Q: The target is the medium/long-chain acyl-CoA thioesterase YigI: MTIPSATLDLESARLVLAAQPFANLVGTEITGFGDGRATLIVPIRAEIGQQFGYVHGGALSYLADNTLTFAAGTVLGPNVLTVGFTITYLRPARGARLRAEAVVTGSTRRQAVVNCEIYAESDDAEPVLCALAQGTTRTVERDLRP

The starting antibody Fv, numbered sequentially along each chain, is: VH: QVQLQESGPGLVKPSETLSLTCTVSGFSLSDHLVHWVRQAPGKGLEWLGVIHVGVGAHYNTPFTSRLTISVDTSKNQFSLKLSSVTAADTAVYYCARGLVNDKNHWGQGTLVTVSS VL: EIVLTQSPDFQSVTPKEKVTITCRASQSVYRSLHWYQQKPDQSPKLLIKHASQLLSGIPSRFSGSGSGTDFTLTINSLEAEDAATYYCQQSLYLPPTFGQGTKLEIK

Modelled complex:
Amino acid sequence: MTIPSATLDLESARLVLAAQPFANLVGTEITGFGDGRATLIVPIRAEIGQQFGYVHGGALSYLADNTLTFAAGTVLGPNVLTVGFTITYLRPARGARLRAEAVVTGSTRRQAVVNCEIYAESDDAEPVLCALAQGTTRTVERDLRP
Amino acid sequence: QVQLQESGPGLVKPSETLSLTCTVSGFSLSDHLVHWVRQAPGKGLEWLGVIHVGVGAHYNTPFTSRLTISVDTSKNQFSLKLSSVTAADTAVYYCARGLVNDKNHWGQGTLVTVSS
Amino acid sequence: EIVLTQSPDFQSVTPKEKVTITCRASQSVYRSLHWYQQKPDQSPKLLIKHASQLLSGIPSRFSGSGSGTDFTLTINSLEAEDAATYYCQQSLYLPPTFGQGTKLEIK
């Protein structure tokens, strides 16, 4: 599947996200997409928790990976893969939802470097920064669709 | 000047396949999503599905076994096929470019009646 | 599937009055809630997107508010041409869903 980045918008990004079985399993939704940025949200549920009742680090790592990739998609187009990323967990995550904000900080025609911040949020409290990530994504020359 | 126009048979027999075409002009199918929405007489709006050329289609759950939405970019056309129809499928069928954005635009709709 | 429940189902109203229509979502849709107007024998027309953003060409007497699960469409001074059925619609989750509709008639 090949879509020029100039033709993707939030509605299209929602369709892409809905096609990802793992994102559906986690309950991920997208609320922002464009101009080198993406915002994904995950409701916090027991199923993404770890043994002490906080959000599992694996769920945070997935959310960082997916959010970085969507942000890169705004500048590189839809046929992108994560090369790798580093995540640092700053604080335990709990609350009503996770919000991940990713921003492309530099790019070439085939690669993008992307920063991501993950917040835990509740309706009646300030967001808590729980994790920071940086990663690299790249285009692939072939259509990734099966 | 964006236009979407639904066309197809106005009458379909029960158990047969309903086939509709949405012909578009004024925009590229590669750049936009097209939705199909229907409305039974006197009833509310029911979303059927959506397609983007580069991403694929997604269908409303009750229709996943009966509904196919496709696109022919060379003809600027989207198609809807709904198999095994009954009287409950009688409705006005709309195609629309985007549901929620500044470029939202609906066709005029076409009534399809399912009757023997 | 996200269920949207509108209230009231029907309202007979006098011109110049303020009209309020509510929409409640079965779970949070944040601000991804939109309002459509449909006049008899016409296609739906998008009035408001993302809870409160009025589309170009829509009269300023229309306004929207809310977030999360509770949303409101307000018509500040009803005009005769506003007689129509109004639908809320959420776009956060696939499938997008519509409320059952609120029909406004002029008294």

A: Every structure and binding outcome here comes from computation, not from experiment.

Q: What does VH V55I do?

A: It is predicted to strengthen binding. In CDR-H2, Val55 rests against Leu15 and Val16 on a target helix. Isoleucine keeps both and also reaches target Ser12, so its extra carbon probably fills space along the helix. V55I joins the parent sequence.

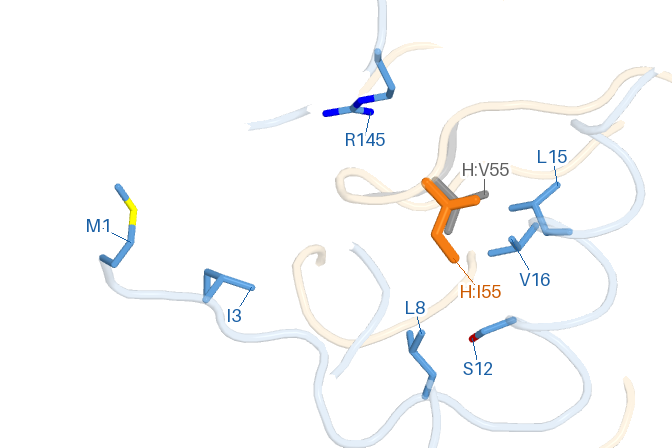
VH V55I near target Ser12, Leu15 and Val16, with the old side chain gray, the new one orange and target residues blue. Each close-up shows one of several predicted models, with close polar atoms joined by dashes; the text goes by what most predictions agree on, which may be fewer bonds.

Q: How does VL L92D fare?

A: This substitution is predicted to be very damaging. Leu92 in CDR-L3 lies against target Glu29, and with aspartate the model cannot place the antibody reliably. Lost packing and repulsion between two acids are plausible causes. Leucine stays.

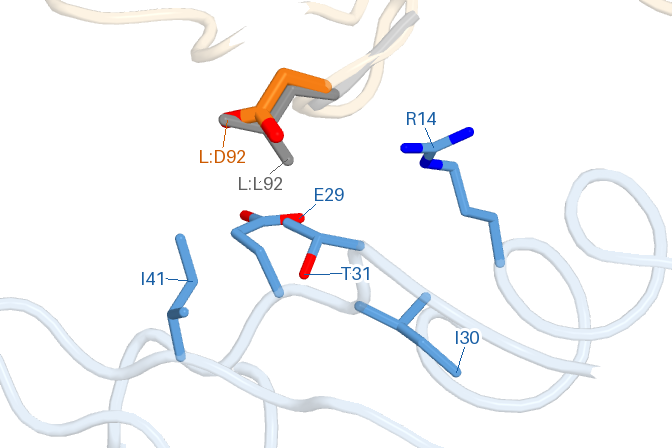
VL L92D overlaid on the parent pose, near target Arg14, Glu29 and Thr31.

Q: And VH S30G?

A: It is predicted to be harmless, with no gain. Neither serine nor glycine makes a lasting target contact from this CDR-H1 position, so there seems little to lose. The parent sequence is unchanged.

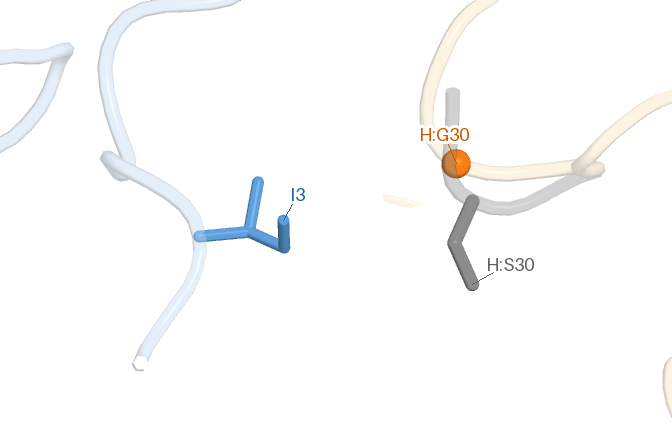
VH S30G with target Ile3.

Q: What about VL L94F?

A: The variant is computed to be favorable. Leu94 in CDR-L3 only grazes target Arg14 and Ala18, whereas phenylalanine packs against both and against Leu15. The broad ring appears to span a gap to the helix that leucine leaves open. Phe94 is carried forward.

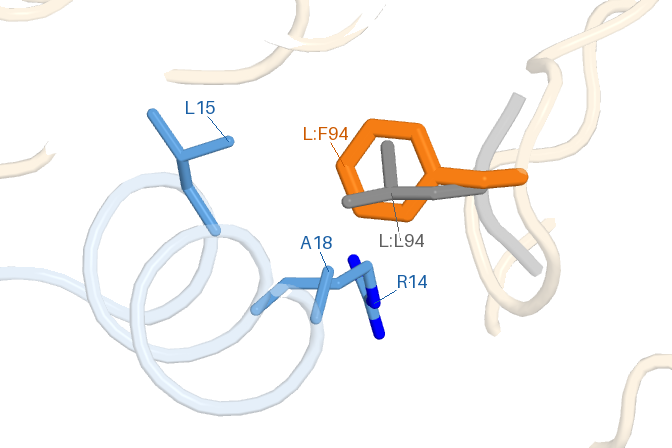
VL L94F with target Arg14, Leu15 and Ala18.

Q: What happens with VH L99Y?

A: It is predicted to weaken binding sharply. This CDR-H3 residue hydrogen-bonds to target Glu11 through its backbone, before and after. However, VH Asn101 loses its bond to Glu11, and VL Tyr30 loses contact with target Thr31. The larger side chain may shift the antibody at the expense of other contacts. Leu99 remains.

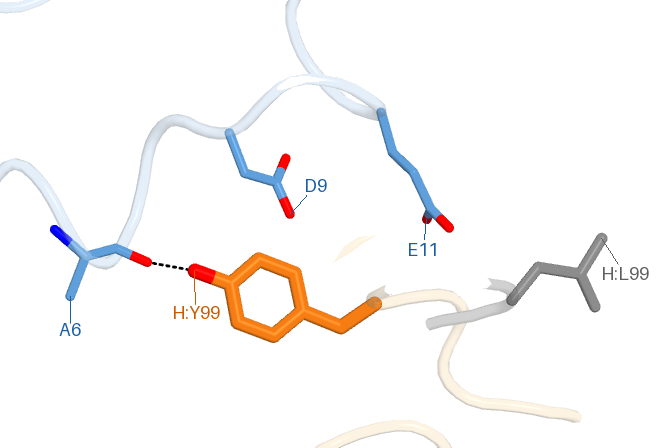
VH L99Y near target Ala6, Asp9 and Glu11, with the parent overlaid on the variant's pose.

Q: How about VL L92F?

A: By the model, this variant is far less likely to bind. In the current parent sequence, Leu92 touches target Glu29 and Thr31; with phenylalanine, no dependable arrangement emerges. The ring may be too bulky for that spot, so leucine is kept.

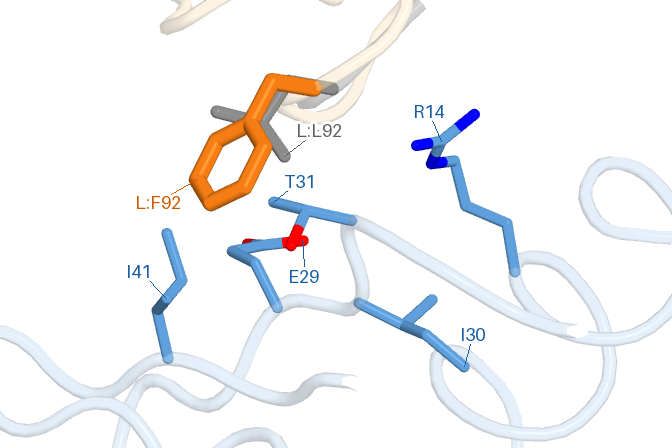
VL L92F overlaid on the parent pose, near target Glu29, Thr31 and Ile41.

Q: What is the effect of VH L33P?

A: It is predicted to be harmful against this parent sequence. Leu33 in CDR-H1 covers target Glu11, Ser12 and Leu15, while proline reaches only Glu11. VL Tyr30 also comes away from target Thr31. Reduced packing may be responsible, and the substitution is dropped.

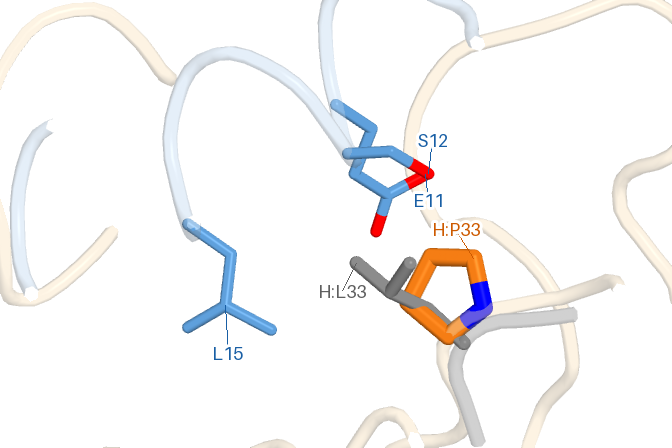
VH L33P with target Glu11, Ser12 and Leu15.

Q: And VL Y93K?

A: Lysine is predicted to be advantageous. Tyr93 in CDR-L3 leans on target Glu29; lysine preserves that contact and adds a salt bridge to it. The charge pairing apparently outweighs a lost hydrogen bond between VL Tyr30 and target Arg97. Y93K enters the parent sequence.

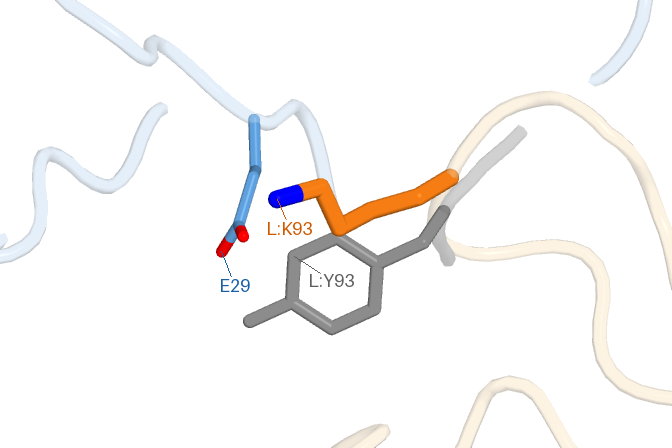
VL Y93K with target Glu29.

Q: What does VL F94D do?

A: It is computed to be strongly unfavorable. The ring that lies across target Arg14, Leu15 and Ala18 is gone, and the model finds no trustworthy binding mode. Although an arginine is nearby, this patch seems to need nonpolar surface more than an opposite charge. Phe94 stays.

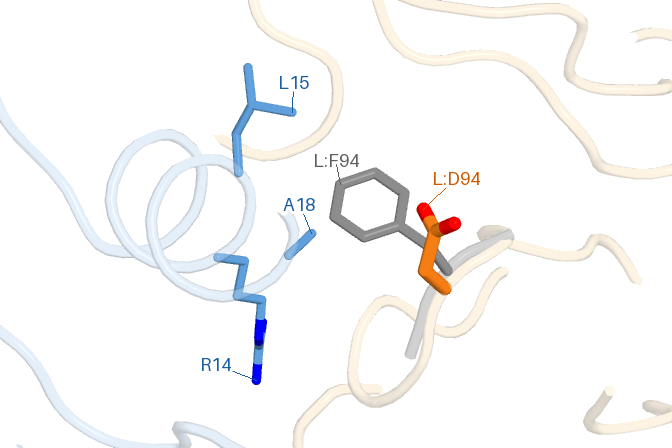
VL F94D overlaid on the parent pose, near target Arg14, Leu15 and Ala18.

Q: What about VL R31K?

A: The exchange is predicted to be tolerated. It preserves the positive charge, and neither residue steadily engages the target from this part of CDR-L1. With nothing gained, arginine is retained.

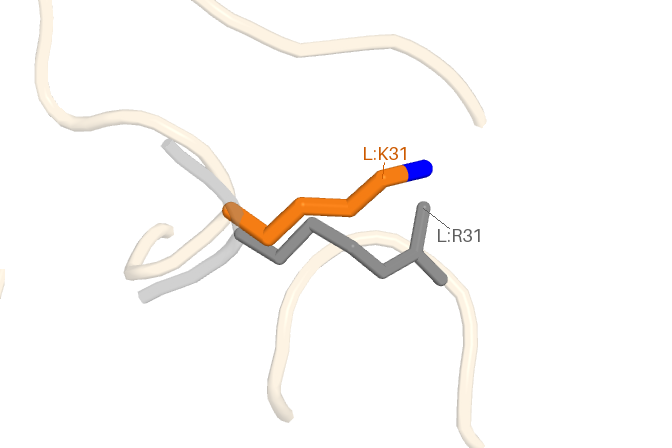
VL R31K, with no target residue close enough to draw.

Q: How does VH L33H compare?

A: Predicted binding is about the same. Histidine still meets target Glu11 and Ser12, gives up Leu15 and hydrogen-bonds to Asp9. Meanwhile, VH His35 and Asn101 both lose their bonds to target Glu11. The gain and losses may roughly cancel, and Leu33 stays.

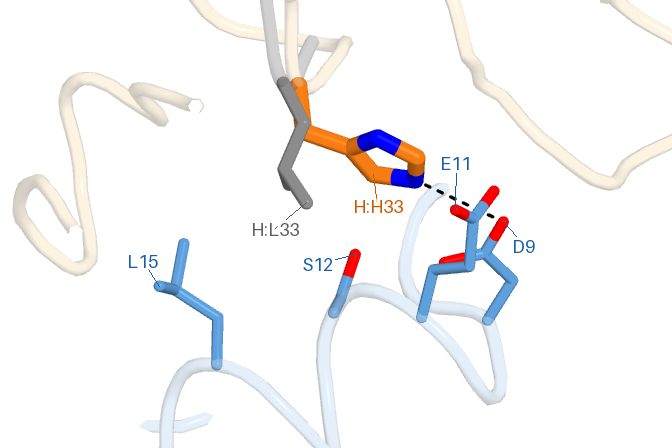
VH L33H with target Asp9, Glu11, Ser12 and Leu15.

Q: And VH L33P, now that the parent sequence carries VL Lys93?

A: Here it is computed to be neutral, and it is not adopted. Proline again keeps target Glu11 while losing Ser12 and Leu15, so its own contacts do not explain the different outcome. The earlier penalty may depend on the surrounding sequence or reflect variation between predictions.

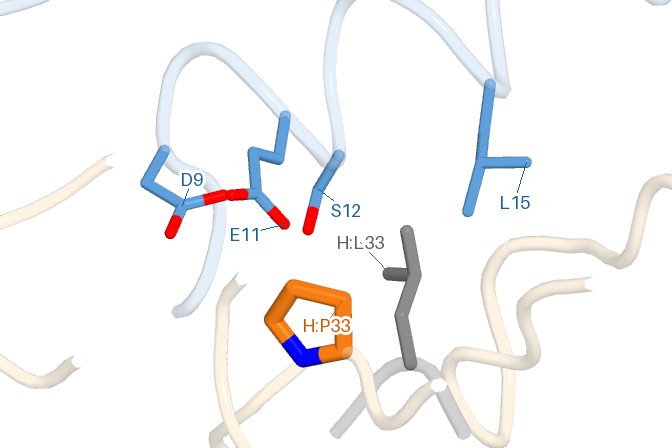
VH L33P with target Asp9, Glu11, Ser12 and Leu15.

Q: What comes of VH H58F?

A: It is predicted to be harmless, without clear benefit. His58 in CDR-H2 brushes target Leu15 and Ala18, and phenylalanine settles against Ala18. VL Tyr30 gains a hydrogen bond to target Glu29 but stops packing against Arg97. This looks like an even trade, and histidine remains.

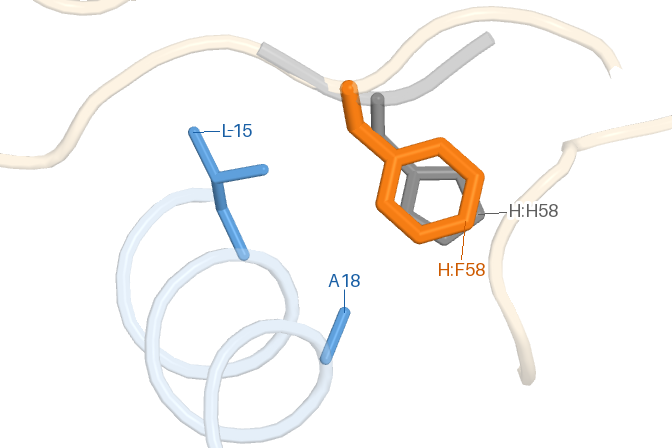
VH H58F with target Leu15 and Ala18.

Q: How about VH I55T?

A: Threonine is predicted to weaken binding. Of isoleucine's target partners, Ser12, Leu15 and Val16, it holds only Leu15. VH Leu33 also loses target Ser12, and VH Val50 loses target Leu15. Together with V55I, this suggests that nonpolar bulk matters here. Ile55 is kept.

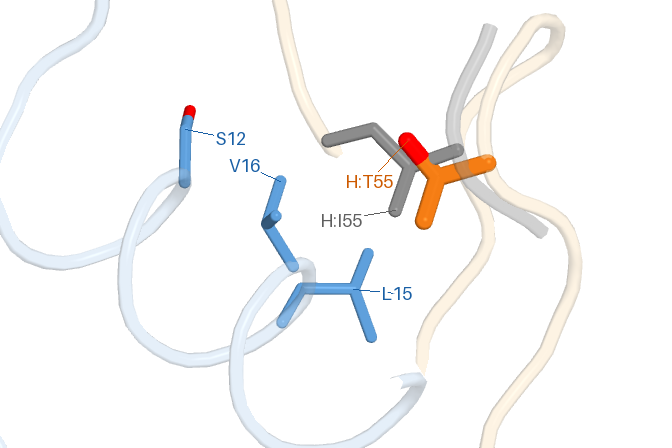
VH I55T with target Ser12, Leu15 and Val16.

Q: What does VL L92I do?

A: By the model, the variant is about as likely to bind as the parent sequence. Isoleucine sits against target Glu29 as leucine does, and VL Tyr30 gains a hydrogen bond to that glutamate. Given the aspartate and phenylalanine results, a medium aliphatic side chain seems to fit. Leu92 stays.

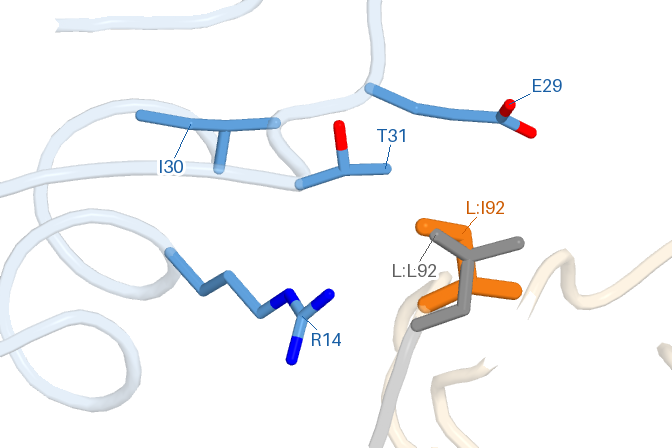
VL L92I with target Arg14, Glu29, Ile30 and Thr31.

Q: And VL S32D?

A: It is computed to make little difference. In CDR-L1, serine's hydrogen bond to target Arg14 becomes a salt bridge, and VL Tyr30 gains a hydrogen bond to target Glu29. The cost of stripping water from aspartate may offset the added attraction. Serine is retained.

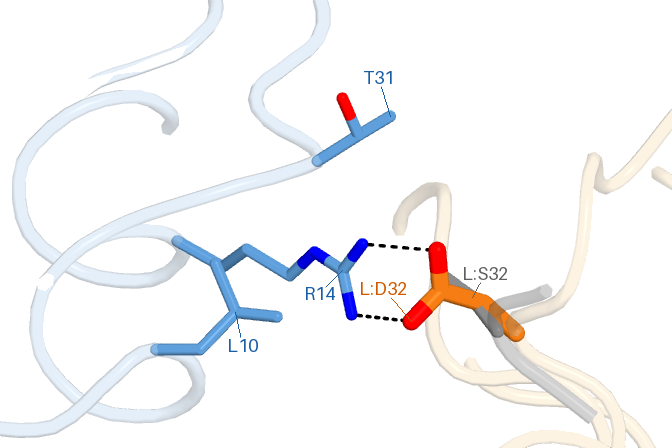
VL S32D with target Leu10, Arg14 and Thr31.

Q: What happens with VH G56M?

A: The substitution is predicted to be harmful. Gly56 in CDR-H2 hardly reaches target Leu15, while methionine packs against Leu15 and Ala19. VL Tyr30 trades its contact with target Arg97 for a hydrogen bond to Glu29, as it also does in the neutral H58F variant. The contacts leave the decline unexplained, though the loop may need glycine's backbone freedom. Gly56 stays.

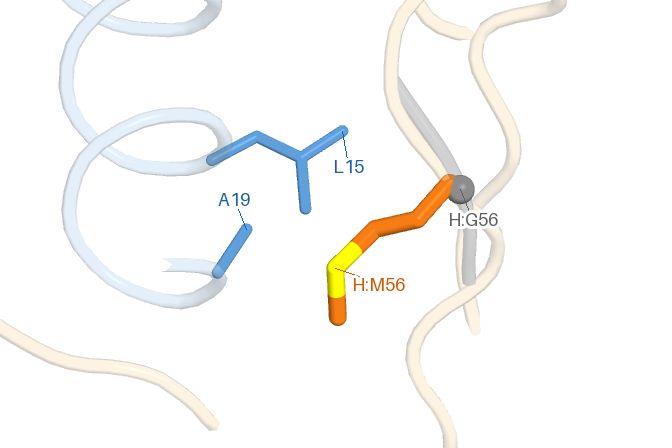
VH G56M with target Leu15 and Ala19.

Q: Which design is best overall?

A: The one carrying VH V55I and VL L94F/Y93K, which is predicted to bind far better than the start: VH: QVQLQESGPGLVKPSETLSLTCTVSGFSLSDHLVHWVRQAPGKGLEWLGVIHVGIGAHYNTPFTSRLTISVDTSKNQFSLKLSSVTAADTAVYYCARGLVNDKNHWGQGTLVTVSS VL: EIVLTQSPDFQSVTPKEKVTITCRASQSVYRSLHWYQQKPDQSPKLLIKHASQLLSGIPSRFSGSGSGTDFTLTINSLEAEDAATYYCQQSLKFPPTFGQGTKLEIK

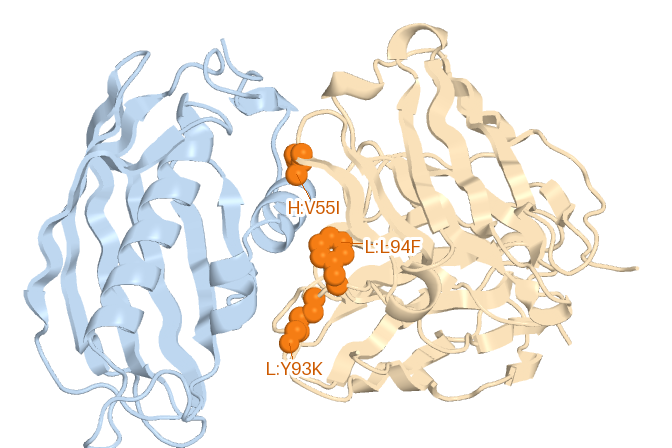
The final complex, with the target pale blue, the binder pale orange, and VH V55I and VL L94F/Y93K as orange spheres.

Q: What does this target want from a binder?

A: The predictions favor nonpolar cover along the target helix: VH Ile55 over Ser12, Leu15 and Val16, and the VL Phe94 ring over Arg14, Leu15 and Ala18. VH Val50 and Leu33 add packing, although position 33 can accept other residues.

They also favor polar partners for the target's charges. Target Glu11 takes hydrogen bonds from VH His35, Asn101 and the Leu99 backbone. Target Arg14 takes them from VL Ser91 and Ser32, where aspartate does about as well. Target Glu29 is suited by a positive lysine at VL 93, beside leucine or isoleucine at VL 92.

The model disfavors aspartate at VL 92 or 94, threonine at VH 55, and extra bulk in the form of phenylalanine at VL 92, tyrosine at VH 99 or methionine at VH 56. An added contact does not by itself ensure better predicted binding.